# Reading an Interface Through Its Substitutions: A Minibinder on a Response Regulator

The target is a response regulator from the bacterium Spirosoma, and the sequence shown may be one domain of it. Response regulators are the receiving partners in bacterial two-component signalling.

Target sequence: MDDFNPPPATNRRTIQRTRILLIDDNPDQCDIIQTVLHDCMPEVDLSIASTGESAFNQLRHCLDAKQVLPRLILLDLYLPLAEDGFRIIEQAKSSDSPYRLVPITLLSQSVRQPDVQRGYDLGANSYIAKPTSYAQWLLYMESLRDYWWHTVTPPPG

The binder is a minibinder of 63 residues.

Starting binder sequence: MKYYARINKKQLKKAVKRIEKRAKEKGIEIDVEVKQDKKENRYVIRLYREGEVRLYMFVESID

The predicted pose of the binder on its target:
Amino acid sequence: MDDFNPPPATNRRTIQRTRILLIDDNPDQCDIIQTVLHDCMPEVDLSIASTGESAFNQLRHCLDAKQVLPRLILLDLYLPLAEDGFRIIEQAKSSDSPYRLVPITLLSQSVRQPDVQRGYDLGANSYIAKPTSYAQWLLYMESLRDYWWHTVTPPPG
Amino acid sequence: MKYYARINKKQLKKAVKRIEKRAKEKGIEIDVEVKQDKKENRYVIRLYREGEVRLYMFVESID
């Protein structure tokens, strides 16, 4: 009877699950999004930050711990003001930012063309007018998933 | 780590068709519009519901 130590499951290069970072200060909204993502993207881990400061602390921690950055950031534009959301985009997309290539999707209650244009100019990658039905949430999130999961170019090697 | 999304016209057409298919399966009426922003080398995809845009996707073009 051989008594083997099975190989440890740990190693230096752990394969990490895909992660989405949601930046949203409304707990009810966060619950809705978490439920929708669990339905259409069960393979994804959702991290939540209620402020820009918390979001950048989490992103910094990923770098410091050598964890994979989120594949997508969902950003509520009003935190509580639209300027708070735009400031987050500016910081994340600045030329010196290690987060420049992480796609950002803005979420807003309604479409305001100046907000859409400003998000576009600052480097946001999508803009969603928050729907009022679960089926519409699924449609929009599945559309983002199909796009980002199926059209993402691998990192240069 | 880098995350990057670039598509060509063929991939774009497929993405649009997939969106339309998912909407139909859910019984959601939509219209999808694609425009090219040549100055910024991007496609702009707009999803309309009931005459109002509900989703934008801004997609970098591969020449």

The site combines several surfaces of the target. One is a short strand, Ser126 to Ala129, whose backbone pairs with the binder's third strand. Beside it runs a long helix, which offers oily Leu139 and Leu144, aromatic Tyr140 and Tyr147, and charged Glu142, Arg145 and Asp146. Tyr120 and the loop around Leu101 lie towards another edge. On the binder, the first helix faces the target's long helix, with Arg22 and Lys26 forming salt bridges there.

Structures and outcomes here are all computed, so real experiments might tell a different story.

Each round tests one or more substitutions on the incumbent, the best design so far. Try to answer each question before reading on.

## Round 1: Leu55Lys

Q: Leu55 sits in the binder's third strand, its side chain against the target's Ile128. Is predicted binding better after Leu55Lys, or not?

A: Not. It's far worse in the prediction, and the incumbent stays. The model gives no reliable placement for Lys55, so its new contacts can't be read. A likely reason is that a charged side chain is a poor replacement for an oily one beside isoleucine.

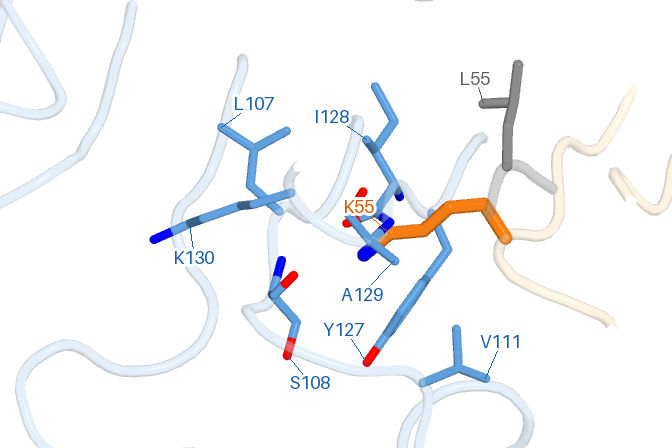
Leu55Lys laid onto the earlier design's pose, near target residues Val111, Tyr127 and Ile128, with the old side chain gray, the new one orange and the target's residues blue. Throughout, dashed lines are the polar contacts of just the one model drawn; a bond that most other predictions lack is treated as absent in the text.

## Round 2: Ala23Ser + Leu55Arg

Q: Ala23, on the binder's first helix, rests on the target's Leu139, while Leu55 again covers Ile128. Were the binder to carry Ala23Ser + Leu55Arg, how would it be expected to fare against the target relative to the incumbent?

A: Likely far worse, by the model's estimate, so neither substitution is kept. Neither new side chain is placed with confidence. Arginine's charge probably suits the oily spot at Ile128 badly, but the pair leaves the share owed to Ala23Ser unknown.

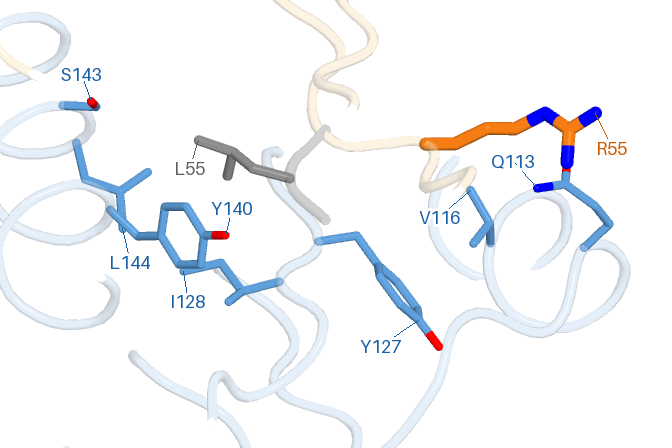
Leu55Arg laid onto the earlier design's pose, near target residues Tyr127, Ile128, Tyr140 and Leu144.

## Round 3: Arg49Asn + Tyr56Leu

Q: Arg49, on the second strand, lies against the target's Gln136. Tyr56, on the third, touches Val111, Val116 and Tyr127, hydrogen-bonds to Gln113 and pairs with Tyr127 backbone to backbone. With Arg49Asn + Tyr56Leu, is predicted binding to the target tightened or loosened?

A: Seemingly neither, as modelled; the incumbent stays. Asn49 hydrogen-bonds to Gln136. Leu56 keeps the backbone pairing and its contact with Val116, but loses the bond to Gln113 and the contacts with Val111. Perhaps the gain at 49 offsets the loss at 56, though the pair can't show this.

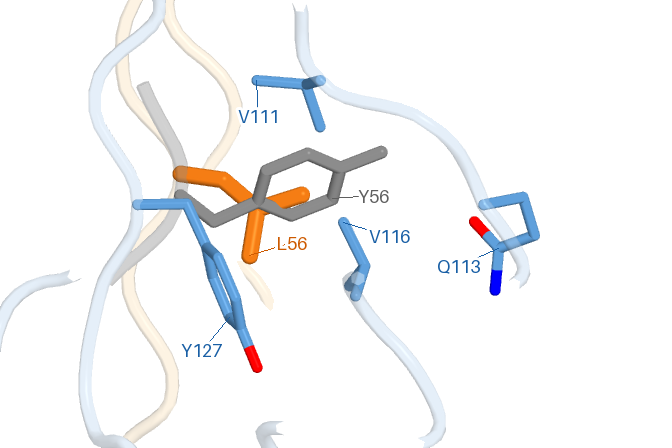
Tyr56Leu beside target residues Val111, Gln113, Val116 and Tyr127.

## Round 4: Asp37Gly + Met57Phe

Q: Asp37, on the first strand, hydrogen-bonds to the target's Tyr120. Met57, on the third, nestles against Leu144 and Tyr147. Is predicted binding better after Asp37Gly + Met57Phe, or not?

A: Not better; the prediction is about unchanged, and the incumbent stays. Gly37 has no side chain to hold Tyr120, and no steady contact remains there. Phe57 keeps Leu144 and Tyr147 and also reaches Ser126 and Ser143. Its larger ring may make up for what is lost at 37, but the two effects aren't separated.

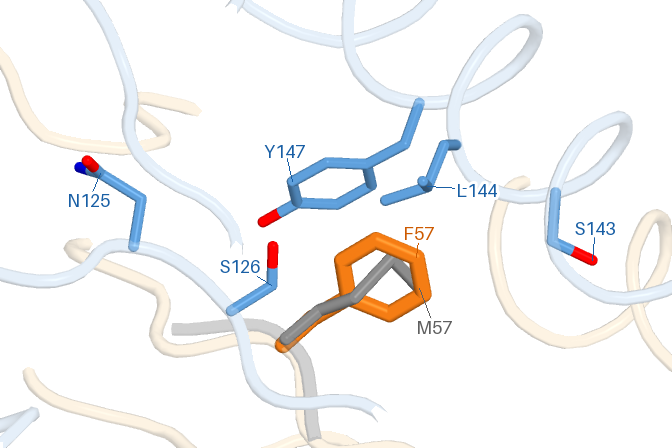
Met57Phe beside target residues Ser126, Ser143, Leu144 and Tyr147.

## Round 5: Ile19Leu + Tyr56Arg

Q: Ile19, on the first helix, touches the target's Ser143. Tyr56 has the Val111, Gln113, Val116 and Tyr127 contacts described in Round 3. Were the binder to carry Ile19Leu + Tyr56Arg, how would it be expected to fare relative to the incumbent?

A: Likely worse, the model suggests, and both substitutions are dropped. Leu19 shifts to Leu139. Arg56 bonds to Tyr120 and keeps the backbone pairing with Tyr127, but gives up Val111, Gln113 and Val116. Charged arginine is probably a weaker match for the two valines than tyrosine is, though Ile19Leu may also contribute.

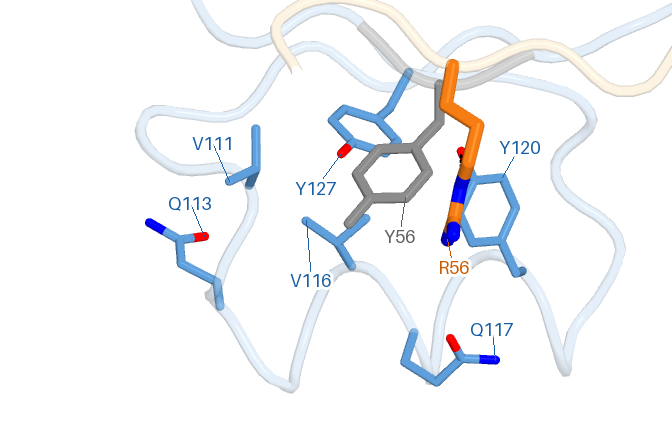
Tyr56Arg beside target residues Val111, Gln113, Val116, Tyr120 and Tyr127.

## Round 6: Tyr3Glu + Arg54Trp

Q: Tyr3, in the binder's opening loop, touches the target's Pro103. Arg54, on the third strand, lies on Tyr140 and pairs with Ala129 through its backbone. With Tyr3Glu + Arg54Trp, is predicted binding to the target tightened or loosened?

A: Loosened, by the model's reckoning; the incumbent stays. Yet there are new contacts: Glu3 forms a salt bridge with Arg100, and Trp54 keeps Ala129 and Tyr140 while adding Leu139. Elsewhere, Leu47 loses Tyr140 and Met57 loses Leu144. The contacts alone don't settle which substitution does the harm.

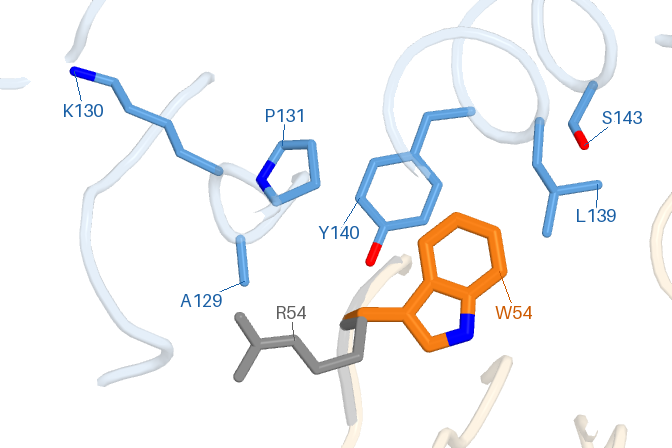
Arg54Trp beside target residues Ala129, Leu139 and Tyr140.

## Round 7: Arg42Tyr

Q: Arg42, on the second strand, lies against the target's Tyr120. Is predicted binding better after Arg42Tyr, or not?

A: Not better; it comes out about unchanged in the prediction, and Arg42 stays. Tyr42 still rests on Tyr120. Both a long charged chain and an aromatic ring can lie against a tyrosine, which may be why the swap matters so little.

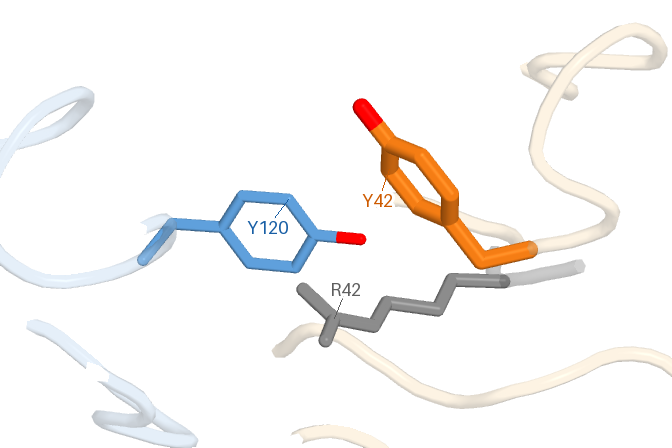
Arg42Tyr beside target residue Tyr120.

## Round 8: Lys2Arg + Tyr4Phe

Q: Two residues of the opening loop change. Lys2 touches the target's Leu101, and Tyr4 only grazes Leu101, Thr151 and Val152. Were the binder to carry Lys2Arg + Tyr4Phe, how would it be expected to fare relative to the incumbent?

A: Likely better, on the model's prediction. Both substitutions are carried forward in a new incumbent. Arg2 hydrogen-bonds to Tyr120 and also meets Asp121 and Gly123, while Phe4 settles against Tyr120, Gly123 and Asn125. A positive side chain near Asp121 and an aromatic one near Tyr120 both make chemical sense, but the pair doesn't reveal which matters more.

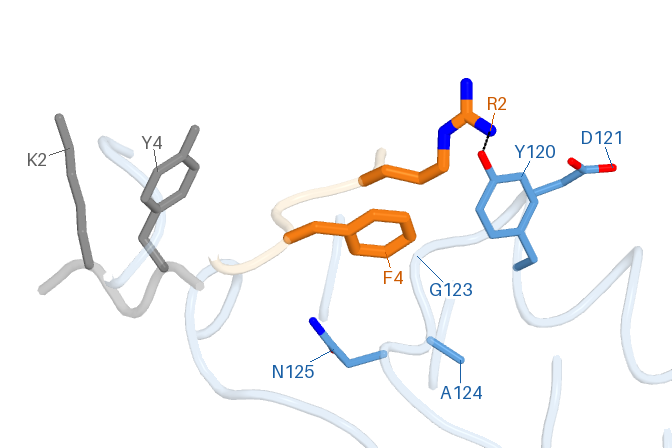
Lys2Arg and Tyr4Phe near target residues Tyr120, Asp121, Gly123 and Asn125, with the old binder laid onto the new pose.

## Round 9: Ala15Tyr

Q: Ala15, on the first helix, is too small to do more than brush the target's Thr151. With Ala15Tyr, is predicted binding to the target tightened or loosened?

A: Seemingly neither, in the model's view, so Ala15 remains. Tyr15 gains plenty: a hydrogen bond to the backbone of Ser143 and contacts with Ser143, Asp146, Tyr147 and Thr151. Why these bring no predicted benefit isn't clear from the contacts.

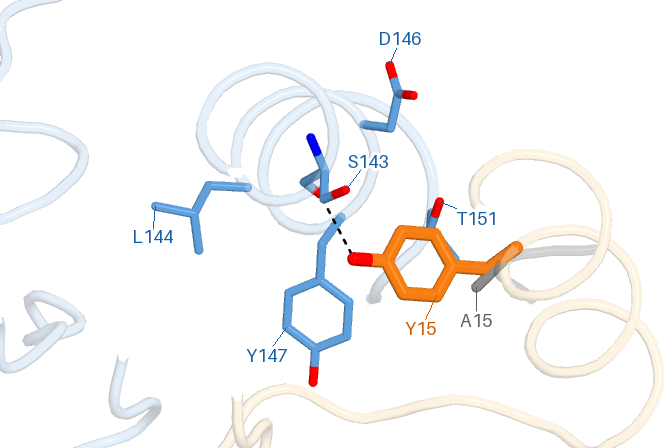
Ala15Tyr beside target residues Ser143, Asp146, Tyr147 and Thr151.

## Round 10: Arg54Val + Met57Ile

Q: Arg54 still lies on the target's Tyr140 and pairs with Ala129, and Met57 still covers Leu144 and Tyr147. Is predicted binding better after Arg54Val + Met57Ile, or not?

A: Not better; the prediction is about unchanged, and the incumbent stays. Val54 keeps both Tyr140 and the backbone pairing, and Ile57 keeps both of its partners. With the main contacts preserved at both positions, a level result is plausible.

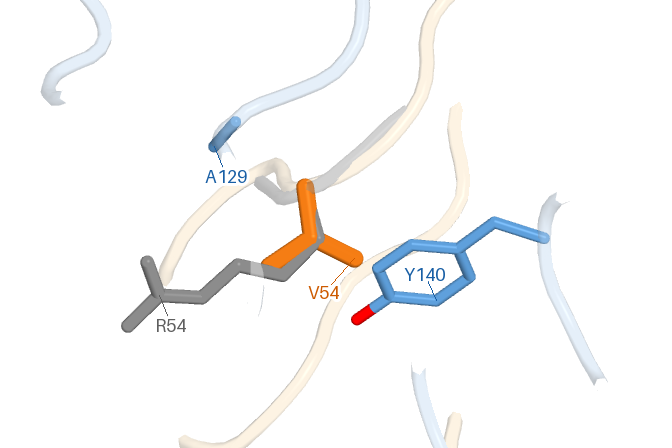
Arg54Val beside target residues Ala129 and Tyr140.

## Round 11: Arg49Asp

Q: Arg49 lies against the target's Gln136 on the long helix. Were the binder to carry Arg49Asp, how would it be expected to fare relative to the incumbent?

A: Likely better, the model predicts, and Arg49Asp joins Lys2Arg and Tyr4Phe in a new incumbent. Asp49 hydrogen-bonds to both Gln136 and Tyr140. The likely reason is that a short, polar side chain suits these two polar partners. Arg2 also shifts, now bonding to the backbone of Asp121 and Leu122.

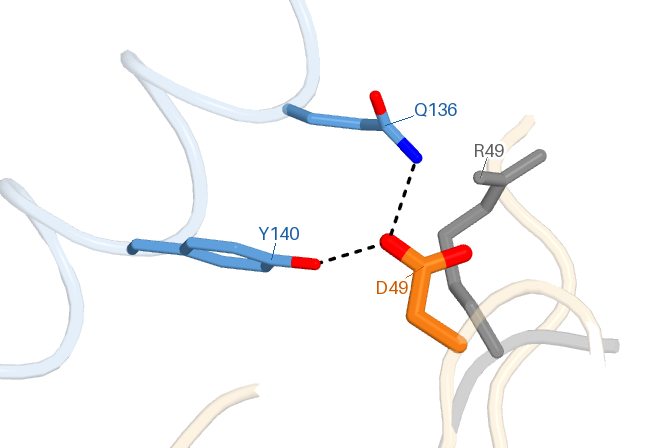
Arg49Asp beside target residues Gln136 and Tyr140.

## Round 12: Ala15Tyr + Arg54Val

Q: Ala15 still just brushes the target's Thr151. Arg54, in the new incumbent, touches Ala129 and Tyr140, and its side chain now also hydrogen-bonds to the backbone of Lys130. With Ala15Tyr + Arg54Val, is predicted binding to the target tightened or loosened?

A: Loosened, as the model sees it, and neither substitution is kept. Tyr15 makes the same contacts as in Round 9. Val54 retains Ala129 and Tyr140 but not the bond to Lys130, which valine's nonpolar side chain can't form. That loss may matter, as may Arg2 letting go of the Asp121 and Leu122 backbone.

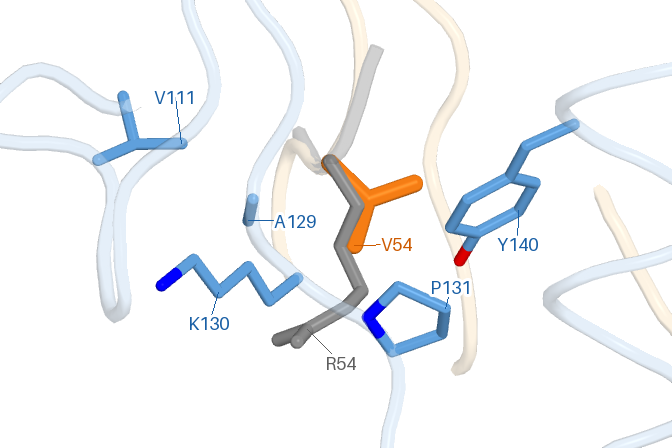
Arg54Val beside target residues Ala129, Lys130 and Tyr140.

## Round 13: Arg54Val + Leu55Ile

Q: Arg54 holds the target's Ala129, Lys130 and Tyr140, and its neighbour Leu55 covers Ile128. Is predicted binding better after Arg54Val + Leu55Ile, or not?

A: Not. It's worse in the prediction, so the incumbent stays. Ile55 keeps Ile128 and adds Tyr140, while Val54 again lacks the bond to Lys130. An oily residue remains at 55, so the missing polar contact at 54 is one plausible cause, though the pair doesn't prove it.

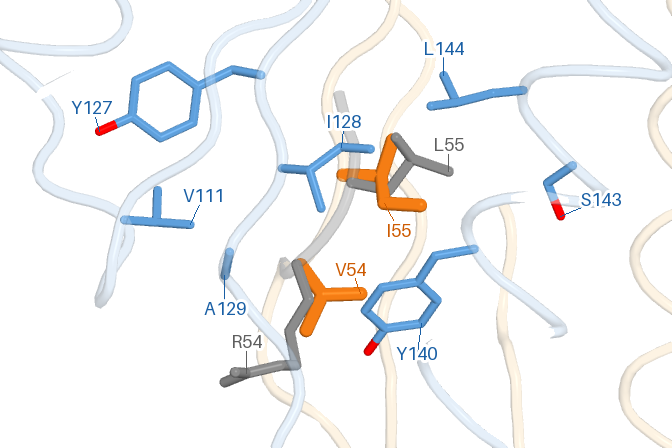
Arg54Val and Leu55Ile near target residues Ile128, Ala129 and Tyr140.

## Round 14: Arg54Val + Met57Ile

Q: This pair returns, now on the incumbent with Asp49. Arg54 holds the target's Ala129, Lys130 and Tyr140; Met57 covers Leu144 and Tyr147. Were the binder to carry Arg54Val + Met57Ile, how would it be expected to fare relative to the incumbent?

A: Likely worse, according to the model, and the pair is set aside. Ile57 keeps both partners. Val54 keeps Tyr140 and the backbone pairing with Ala129, but not the Lys130 bond. In Round 10 Arg54 had no such bond to lose, which may explain the different result.

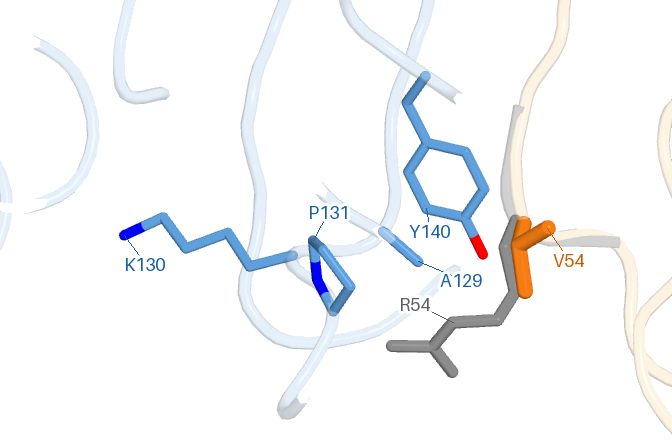
Arg54Val beside target residues Ala129, Lys130 and Tyr140.

## Round 15: Leu55Trp + Tyr56Met

Q: Leu55 covers the target's Ile128. Tyr56 touches Val111, Val116 and Tyr127 and bonds to Gln113. With Leu55Trp + Tyr56Met, is predicted binding to the target tightened or loosened?

A: Loosened, the prediction says; the incumbent stays. Trp55 spreads over Ile128, Tyr140, Ser143 and Leu144. Met56 keeps Val116 and the backbone pairing with Tyr127, but loses Val111 and the bond to Gln113, which its side chain is poorly suited to replace. That loss may outweigh tryptophan's extra reach, but the pair hides each share.

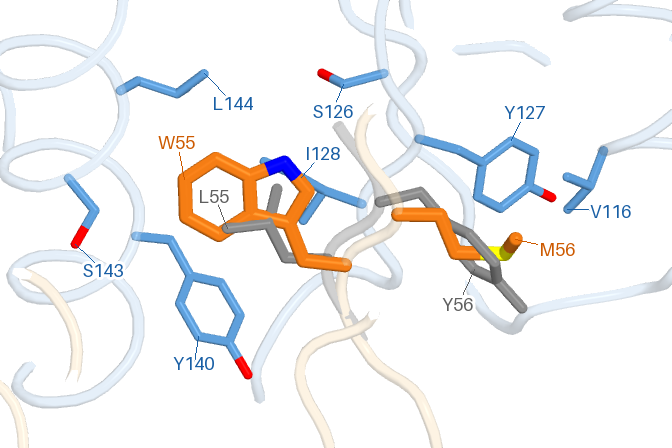
Leu55Trp and Tyr56Met near target residues Val116, Tyr127, Ile128, Tyr140 and Leu144.

## Round 16: Arg54Val

Q: Now Arg54 changes alone, with its side chain on the target's Ala129 and Tyr140 and bonded to the backbone of Lys130. Is predicted binding better after Arg54Val, or not?

A: Not. It's worse, the model predicts, and Arg54 stays. Val54 keeps Tyr140 and the backbone pairing but can't replace the polar contact with Lys130, a likely part of the cost. Since this single substitution is enough to lower the prediction, the partners in Rounds 12 to 14 need not be to blame.

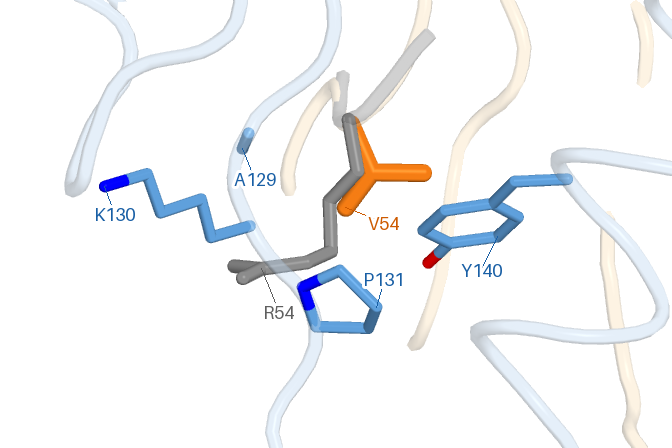
Arg54Val beside target residues Ala129, Lys130 and Tyr140.

## Round 17: Ala15Tyr

Q: Ala15 changes alone on the incumbent with Asp49, where it still only brushes the target's Thr151. Were the binder to carry Ala15Tyr, how would it be expected to fare relative to the incumbent?

A: Likely on par, in the model's estimate, so the incumbent keeps Ala15. Tyr15 again bonds to the backbone of Ser143 and touches Asp146, Tyr147 and Thr151. Meanwhile Arg2 loses its bonds to the backbone of Asp121 and Leu122, which may offset the gain.

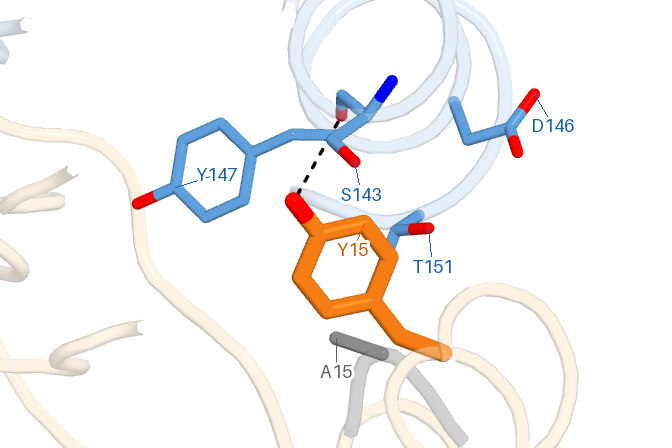
Ala15Tyr beside target residues Ser143, Asp146, Tyr147 and Thr151.

## The final design

The best design is the incumbent from Round 11, carrying Lys2Arg + Tyr4Phe + Arg49Asp. It is predicted to bind far better than the starting design.

Final binder sequence: MRYFARINKKQLKKAVKRIEKRAKEKGIEIDVEVKQDKKENRYVIRLYDEGEVRLYMFVESID

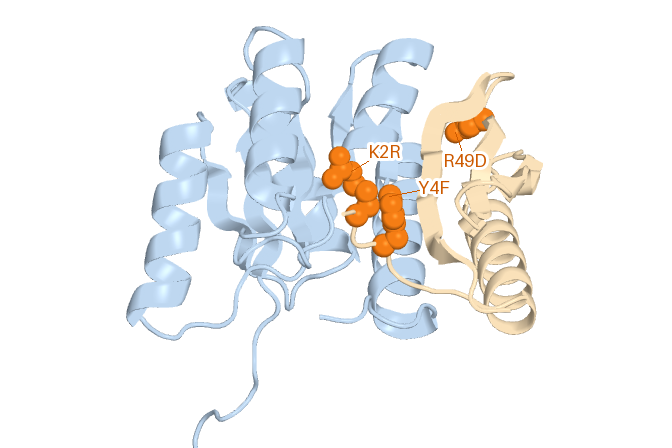
The whole final complex, target pale blue and binder pale orange, with the side chains that differ from the start, at positions 2, 4 and 49, as orange spheres.

## What this target wants from a binder

The predictions favor a third strand that pairs with the target's Ser126 to Ala129 edge and carries a different side chain for each neighbour. Position 55 faces Ile128 and should be oily: lysine alone is far worse, and so is the pair containing arginine. Isoleucine and tryptophan were tried only in losing pairs, so leucine is the safest choice. Position 54 favors arginine once Asp49 is present, since valine alone then lowers the prediction. Tyrosine at 56 combines ring contacts with a bond to Gln113. Leucine there was level alongside Arg49Asn, while arginine and methionine appeared only in losing pairs. Position 57 needs bulk against Leu144 and Tyr147, and phenylalanine or isoleucine may serve as well as methionine.

On the second strand, position 49 favors a short acidic side chain that can bond to Gln136 and Tyr140. In the opening loop, arginine at 2 and phenylalanine at 4 are favored together, near Tyr120, Asp121 and Gly123; their separate worth is unknown. On the first helix, Arg22 and Lys26 match the acidic Glu142 and Asp146. They were never varied, so their value is inferred from charge alone.

What to avoid, on these predictions, is charge against Ile128 and the loss of Arg54's polar contact. Extra contacts are also no guarantee: Ala15Tyr adds several and twice leaves the prediction level. A new side chain is best judged by what it displaces as well as what it touches.